Student: The site on this haloacid dehalogenase-like hydrolase from Persicobacter features a phenylalanine on a helix, beside an open strand edge. The starting design is a 64-residue minibinder.

Target: MDSTTLVIFDLDNILPPSKYMQHFIPFAFGHKPSWSQDLFFLWKKKLYDFRLISENAYQRSLIKKYFKGINLFVLEEQCKRFFLKKSNLLFPENIRNKIKFHQLLDHQIIFISSLPKNLLYFWCREQSGLILANELEEKNELLTGNLKYNSLDDTLQMHWIKQKITPEYYSEVIVYSDKKENSKEWITYRRP

Starting binder: MTRIRYISDNPEDQAIFALEELERRSKDKEQTIELIKIAMSFAKDDPEIAERFEKRLEEVEAEA

Predicted starting complex, target first:
Amino acid sequence: MDSTTLVIFDLDNILPPSKYMQHFIPFAFGHKPSWSQDLFFLWKKKLYDFRLISENAYQRSLIKKYFKGINLFVLEEQCKRFFLKKSNLLFPENIRNKIKFHQLLDHQIIFISSLPKNLLYFWCREQSGLILANELEEKNELLTGNLKYNSLDDTLQMHWIKQKITPEYYSEVIVYSDKKENSKEWITYRRP
Amino acid sequence: MTRIRYISDNPEDQAIFALEELERRSKDKEQTIELIKIAMSFAKDDPEIAERFEKRLEEVEAEA
């Protein structure tokens, strides 16, 4: 009988969303003349570093400030340029080797993240992996500055993403996590 | 019943997992050698684990 294995890479454990955004925002917007005077970026980073706002609140504040009103295709071009320039930021050699190990074993690979998938698309496409992530809200090809999954509770946001996975379809599910999680916790969220 | 395994970012745990997967797996000698070489990078700074991978590689290379 066939044995099917799913491998889940939690990208937030590989590179925290805050760290990704701290690289992406200066890359995409740092060429503008007003950037040298941008106290918002510095102030929000200080709030986050002193734990006065959560990871989710920090990410959402950056998206609202910098993405609001941006044309979707312009942002996606910036994501492509960022990927080409910073290809080892999310997937350094050791991570690429782990992905390759599972590809050679014919495991199905899914990437999960709390970041909007627009930021991650080229990274995951390079590795031929499915991405389950947040999404940017848009109206008439302009970004609103909001995320589609708009919860202030970090655990609820990842819960909604993980609900799109049906582990019962696989004989084994392997999850790369920097914290041990009880397998019953996953099953509990999947029960109707 | 689906078995769910969580693997920490601890390099030793990841390397031990890779050794276990290599024991369960593919009969293709060339593919197995490539898998071993990739897995050796998981815990490159642990000499005991490095020795286990080197022994496994020698075993596979010696197979008829």

Tutor: The binder's helices surround that ring, the target's Phe101, while its strand pairs with the target's Val173 and Val175. All structures here, and all verdicts on stronger, weaker or unchanged binding, are computed rather than measured. Each candidate is compared with the baseline, the best design so far.

Student: What happens with the binder mutations Tyr6 to Asp and Leu35 to Ala?

Tutor: The candidate ranks far worse. Tyr6 lay against the target's Val175 and Ser183, and Leu35 against its Phe101, Leu104 and Leu105. No reliable bound arrangement emerges, so the new contacts are unknown. A charge beside valine may be costly, but either mutation could be responsible.

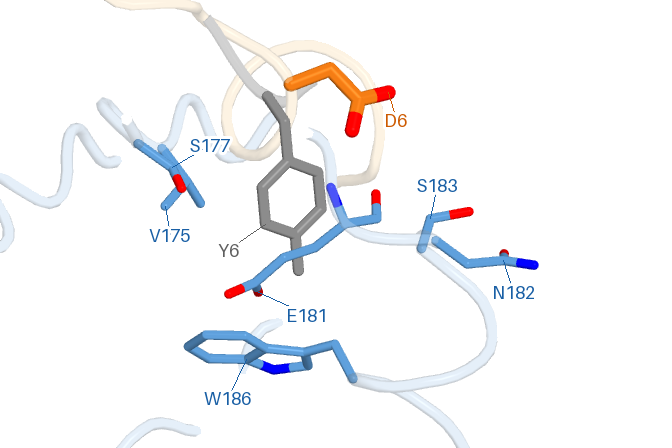
Tyr6 to Asp, overlaid on the earlier pose near the target's Val175 and Ser183, with the old side chain gray, the new orange and target residues blue. Dashes in these pictures mark polar contacts in a single prediction; the discussion ignores those that don't recur across predictions.

Student: Lys27 to Val with Gln31 to Lys?

Tutor: This comes out ahead in the prediction and becomes the baseline. Lys31 keeps glutamine's hydrogen bond to the target's Leu104 backbone, rests against that leucine and adds a salt bridge to the target's Asp106. Position 27 makes no lasting contact either way, so the charge pair is the likelier explanation.

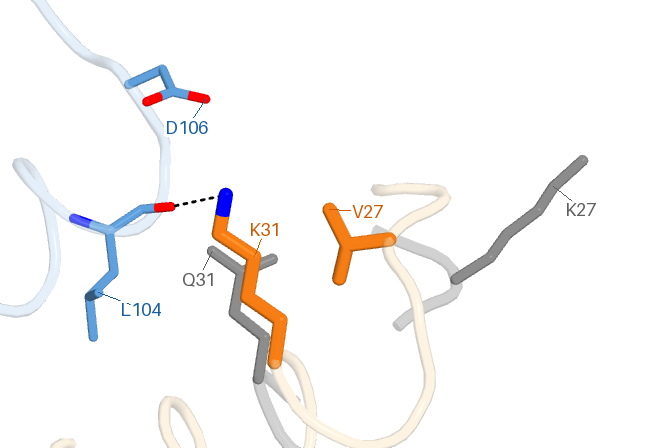
Gln31 to Lys and Lys27 to Val, with the target's Leu104 and Asp106.

Student: Ile7 to Met with Leu35 to Ala?

Tutor: It ranks better, and both carry forward. Met7 preserves isoleucine's contacts with the target's Ile174, Val175 and Tyr176. Ala35 still touches the target's Phe101 and Leu104 but gives up Leu105, which the binder's Val27 now reaches. The contacts don't clearly explain the gain. Since alanine is tolerated here, Asp6 looks the likelier cause of the earlier setback.

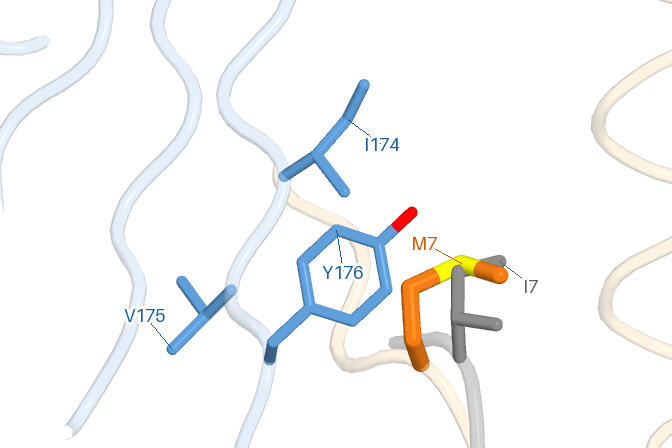
Ile7 to Met beside the target's Ile174, Val175 and Tyr176.

Student: Asp9 to Asn with Phe42 to Glu?

Tutor: That one falls behind in the prediction. Phe42 covered the target's Asn97, Lys98 and Phe101. Glutamate meets the target's Asn94 and hydrogen-bonds to Asn97, but leaves Lys98 and Phe101. Asn9 merely grazes the target's Asp178, where aspartate had no lasting contact. Losing the ring-to-ring contact probably matters most.

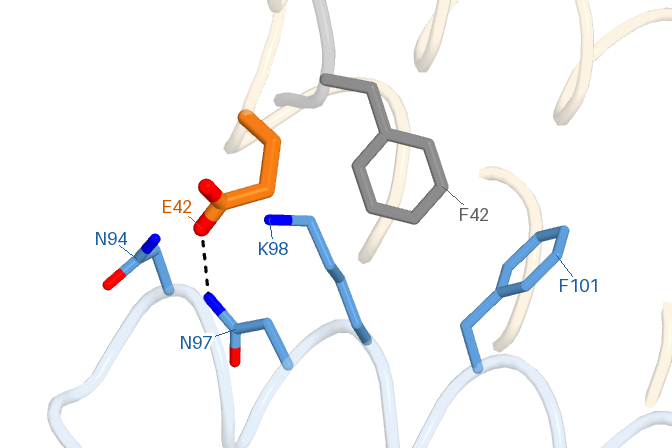
Phe42 to Glu among the target's Asn94, Asn97, Lys98 and Phe101.

Student: Ile4 to Val with Glu21 to Asp?

Tutor: It ranks about level, so the baseline stays. Val4 retains the target's Ile187 but loses Val173 and Trp186. Asp21 touches the target's Phe101 yet, like glutamate, puts a negative charge near its Glu172. Shortening the acid presumably leaves that repulsion unresolved.

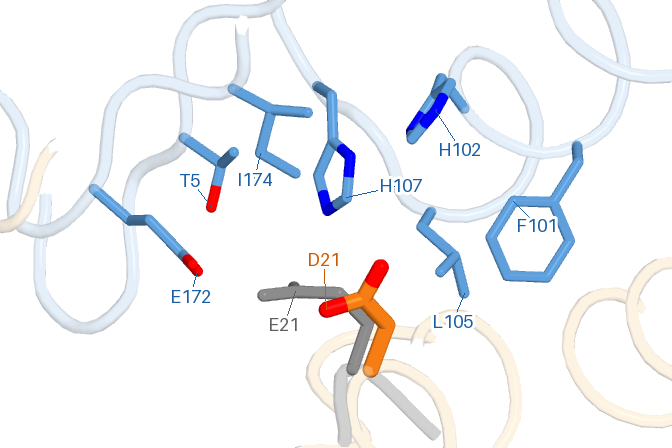
Glu21 to Asp near the target's Phe101 and Glu172.

Student: Arg3 to Lys with Ile4 to Val?

Tutor: The prediction is essentially unchanged, and neither is kept. Lys3 loses arginine's salt bridge to the target's Glu172 but preserves the backbone hydrogen bonds to its Ser171 and Val173. Of isoleucine's target partners, Val4 keeps only Trp186. Backbone pairing may matter more here than the bridge.

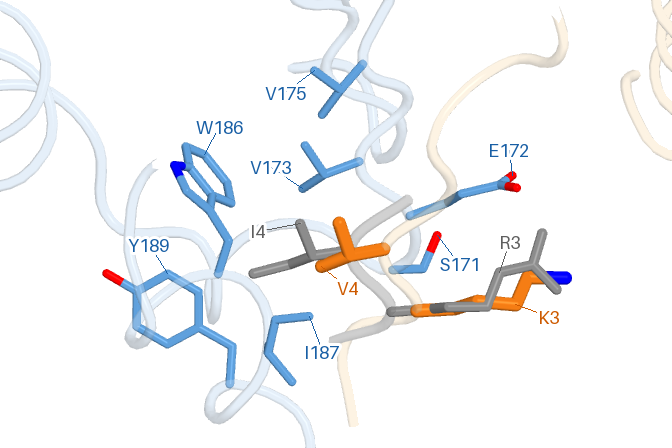
Arg3 to Lys and Ile4 to Val, with the target's Ser171, Glu172, Val173 and Trp186.

Student: Glu21 to Leu with Ile49 to Leu?

Tutor: The pair comes out ahead in the prediction and forms the new baseline. Leu21 removes the acid near the target's Glu172 and nestles against its Phe101 and Leu105. A nonpolar side chain plausibly suits that greasy patch better than either acid. Position 49 stays off the interface, though it could contribute through the fold.

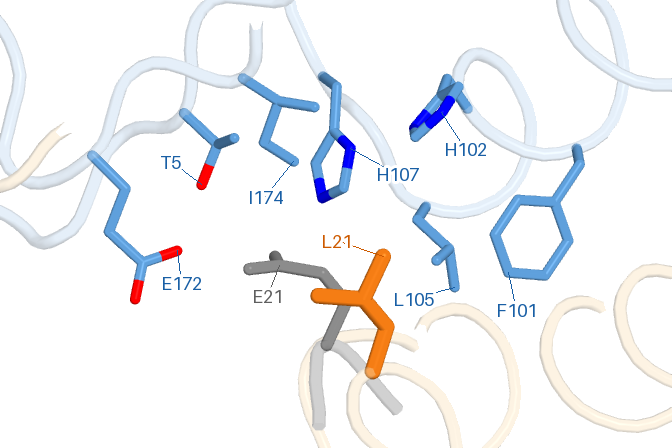
Glu21 to Leu, with the target's Phe101, Leu105 and Glu172.

Student: Arg3 to Ser with Leu22 to Phe?

Tutor: This ranks far worse. Ser3 keeps the backbone pairing but loses arginine's salt bridge and its contacts with the target's Glu172 and Trp186. The binder's Thr2 also lets go of the target's Tyr189. Phe22 touches the target's Phe101, as leucine did. A short residue at 3 or a bulky one at 22 could be the cause.

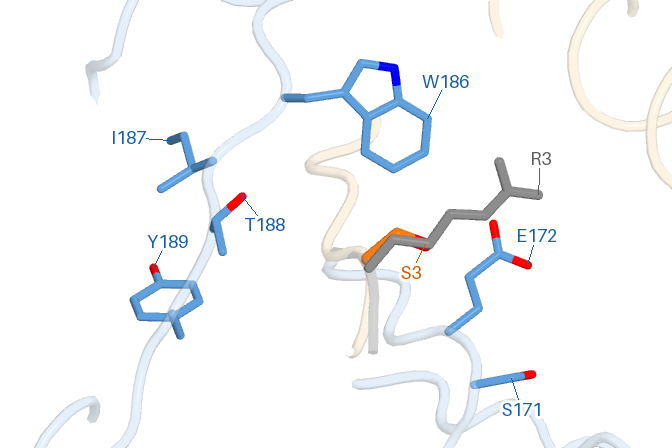
Arg3 to Ser near the target's Ser171, Glu172 and Trp186.

Student: Met7 to Tyr with Leu22 to Phe?

Tutor: It lands far behind in the prediction. Tyr7 keeps methionine's contacts with the target's Val175 and Tyr176 and adds Ile174, while Phe22 again meets its Phe101. However, the binder's Arg3 loses its salt bridge, and Ile4 its backbone bond to the target's Ile187. Phe22 appears in both of these setbacks, hinting at crowding, but is never tested alone.

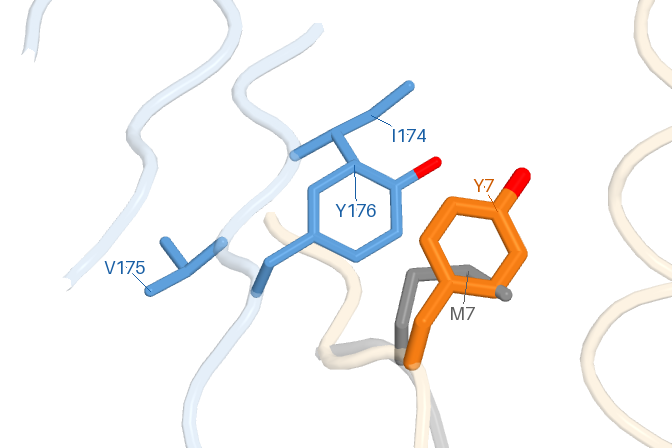
Met7 to Tyr beside the target's Ile174, Val175 and Tyr176.

Student: Lys31 to Arg with Ser41 to Gly?

Tutor: The ranking holds about steady, as does the baseline. Arg31 preserves the salt bridge to the target's Asp106 and adds contact with its Leu104. Gly41 forfeits serine's hydrogen bond to the target's Asn97. Either both effects are small or they cancel.

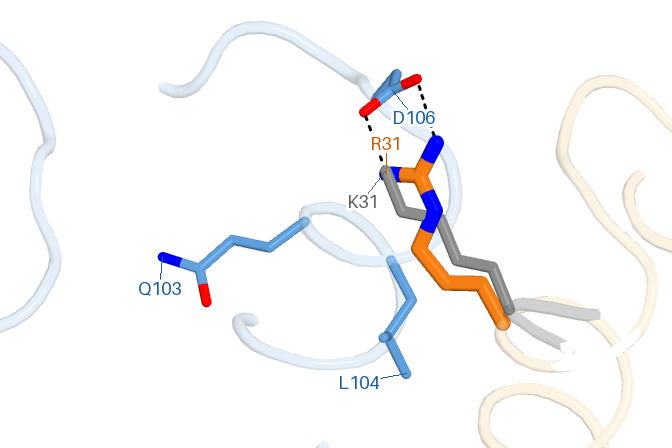
Lys31 to Arg, with the target's Gln103, Leu104 and Asp106.

Student: Gln14 to Asp with Ala35 to Leu?

Tutor: They come out roughly even with the baseline and aren't adopted. Asp14 replaces a hydrogen bond to the target's Lys98 with a salt bridge, and Leu35 regains the target's Leu105. Meanwhile, the binder's Lys31 loses its bridge to the target's Asp106, perhaps offsetting those additions.

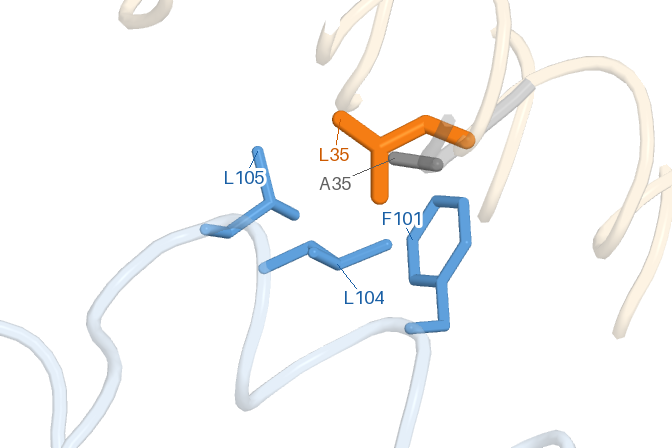
Ala35 to Leu beside the target's Phe101, Leu104 and Leu105.

Student: Ser26 to Lys with Lys31 to Arg?

Tutor: It ranks much the same, so nothing is carried forward. Position 26 only brushes the target, at Leu105 before and Ser3 afterward. Arg31 keeps the bridge to the target's Asp106 and adds hydrogen bonds to its Gln103 and Leu104 backbone. Either positive residue seems to serve.

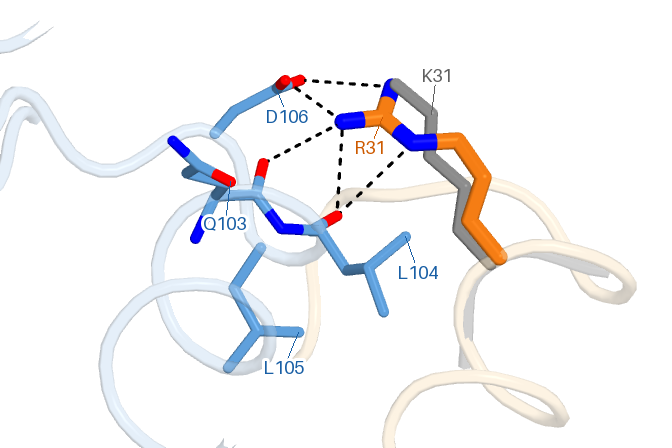
Lys31 to Arg near the target's Gln103, Leu104, Leu105 and Asp106.

Student: Tyr6 to Ser with Asp13 to Gly?

Tutor: This candidate ranks worse. Tyr6 rested on the target's Val175 and Ile187, which serine only skims, and the binder's Thr2 loses the target's Tyr189. Gly13 drops a faint contact with the target's Lys184 and may loosen the helix. Together with Asp6, this suggests position 6 prefers a large ring.

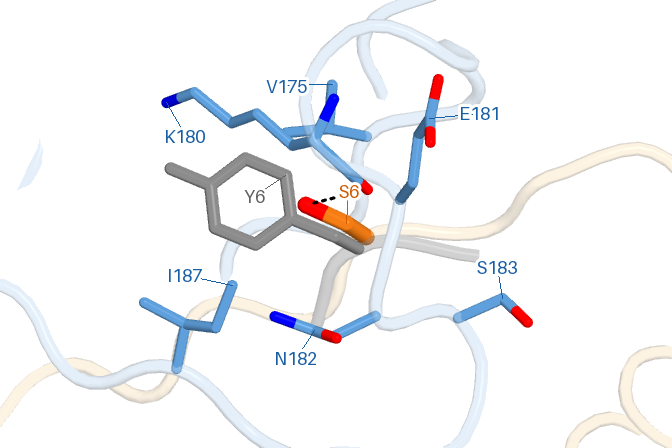
Tyr6 to Ser near the target's Val175, Ser183 and Ile187.

Student: Leu22 to Asn with Phe42 to His?

Tutor: The prediction puts it far behind. Both original residues touched the target's Phe101, and neither replacement does. Asn22 just grazes the target's Leu105, while His42 trades its Asn97, Lys98 and Phe101 for Asn94. These more polar side chains probably leave the ring poorly covered.

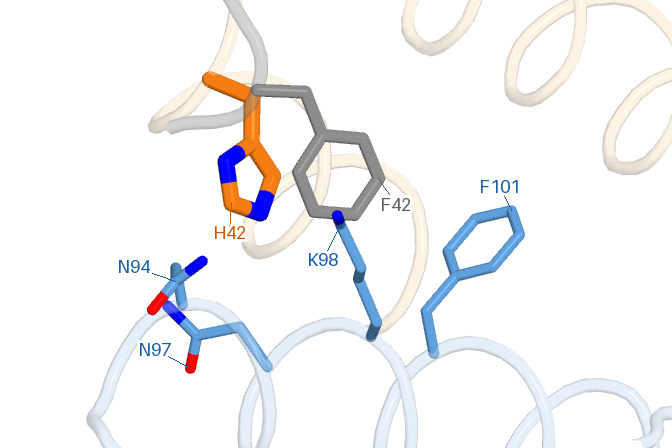
Phe42 to His, with the target's Asn94, Asn97, Lys98 and Phe101.

Student: Ser8 to Tyr with Ala39 to Leu?

Tutor: It ranks far worse. Ser8 lightly touched the target's Ser183, whereas tyrosine lies against its Asp178 and Lys180. Leu39 contacts the target's Phe101, as alanine did, and the binder's Arg3 loses the target's Glu172. The added bulk may displace the binder, though the two mutations can't be separated.

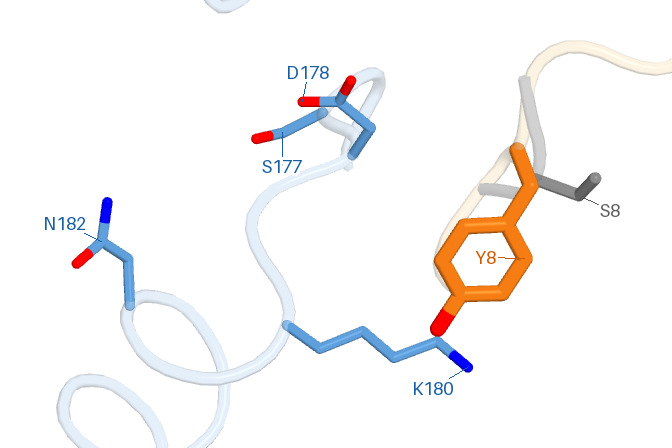
Ser8 to Tyr near the target's Ser177, Asp178, Lys180 and Asn182.

Student: Which design is best overall?

Tutor: The baseline carrying Met7, Leu21, Val27, Lys31, Ala35 and Leu49. It ranks far better than the start, with a confidently predicted interface.

Final binder: MTRIRYMSDNPEDQAIFALELLERRSVDKEKTIEAIKIAMSFAKDDPELAERFEKRLEEVEAEA

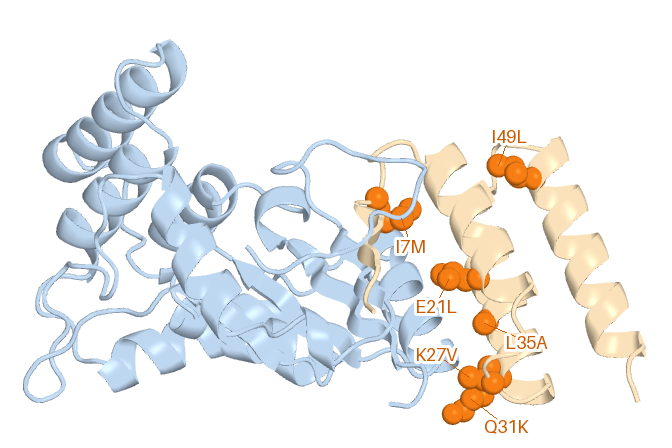
The final complex, with the target pale blue, the binder pale orange and side chains that differ from the start as orange spheres.

Student: So what does this target want from a binder?

Tutor: The predictions favor nonpolar cover for the target's Phe101 and neighboring leucines, supplied by the binder's Leu21, Leu22, Ile38 and Phe42, with small Ala39 and either alanine or leucine at 35. They also favor backbone pairing along binder positions 3 to 7, a long basic residue at 3, tyrosine at 6, and lysine or arginine at 31 facing the target's Asp106.

They disfavor an acid at binder position 21, small polar residues at 6, polar replacements at 22 and 42, and extra bulk at 7, 8, 22 or 39. Because the mutations come in pairs, each single-position preference remains an inference.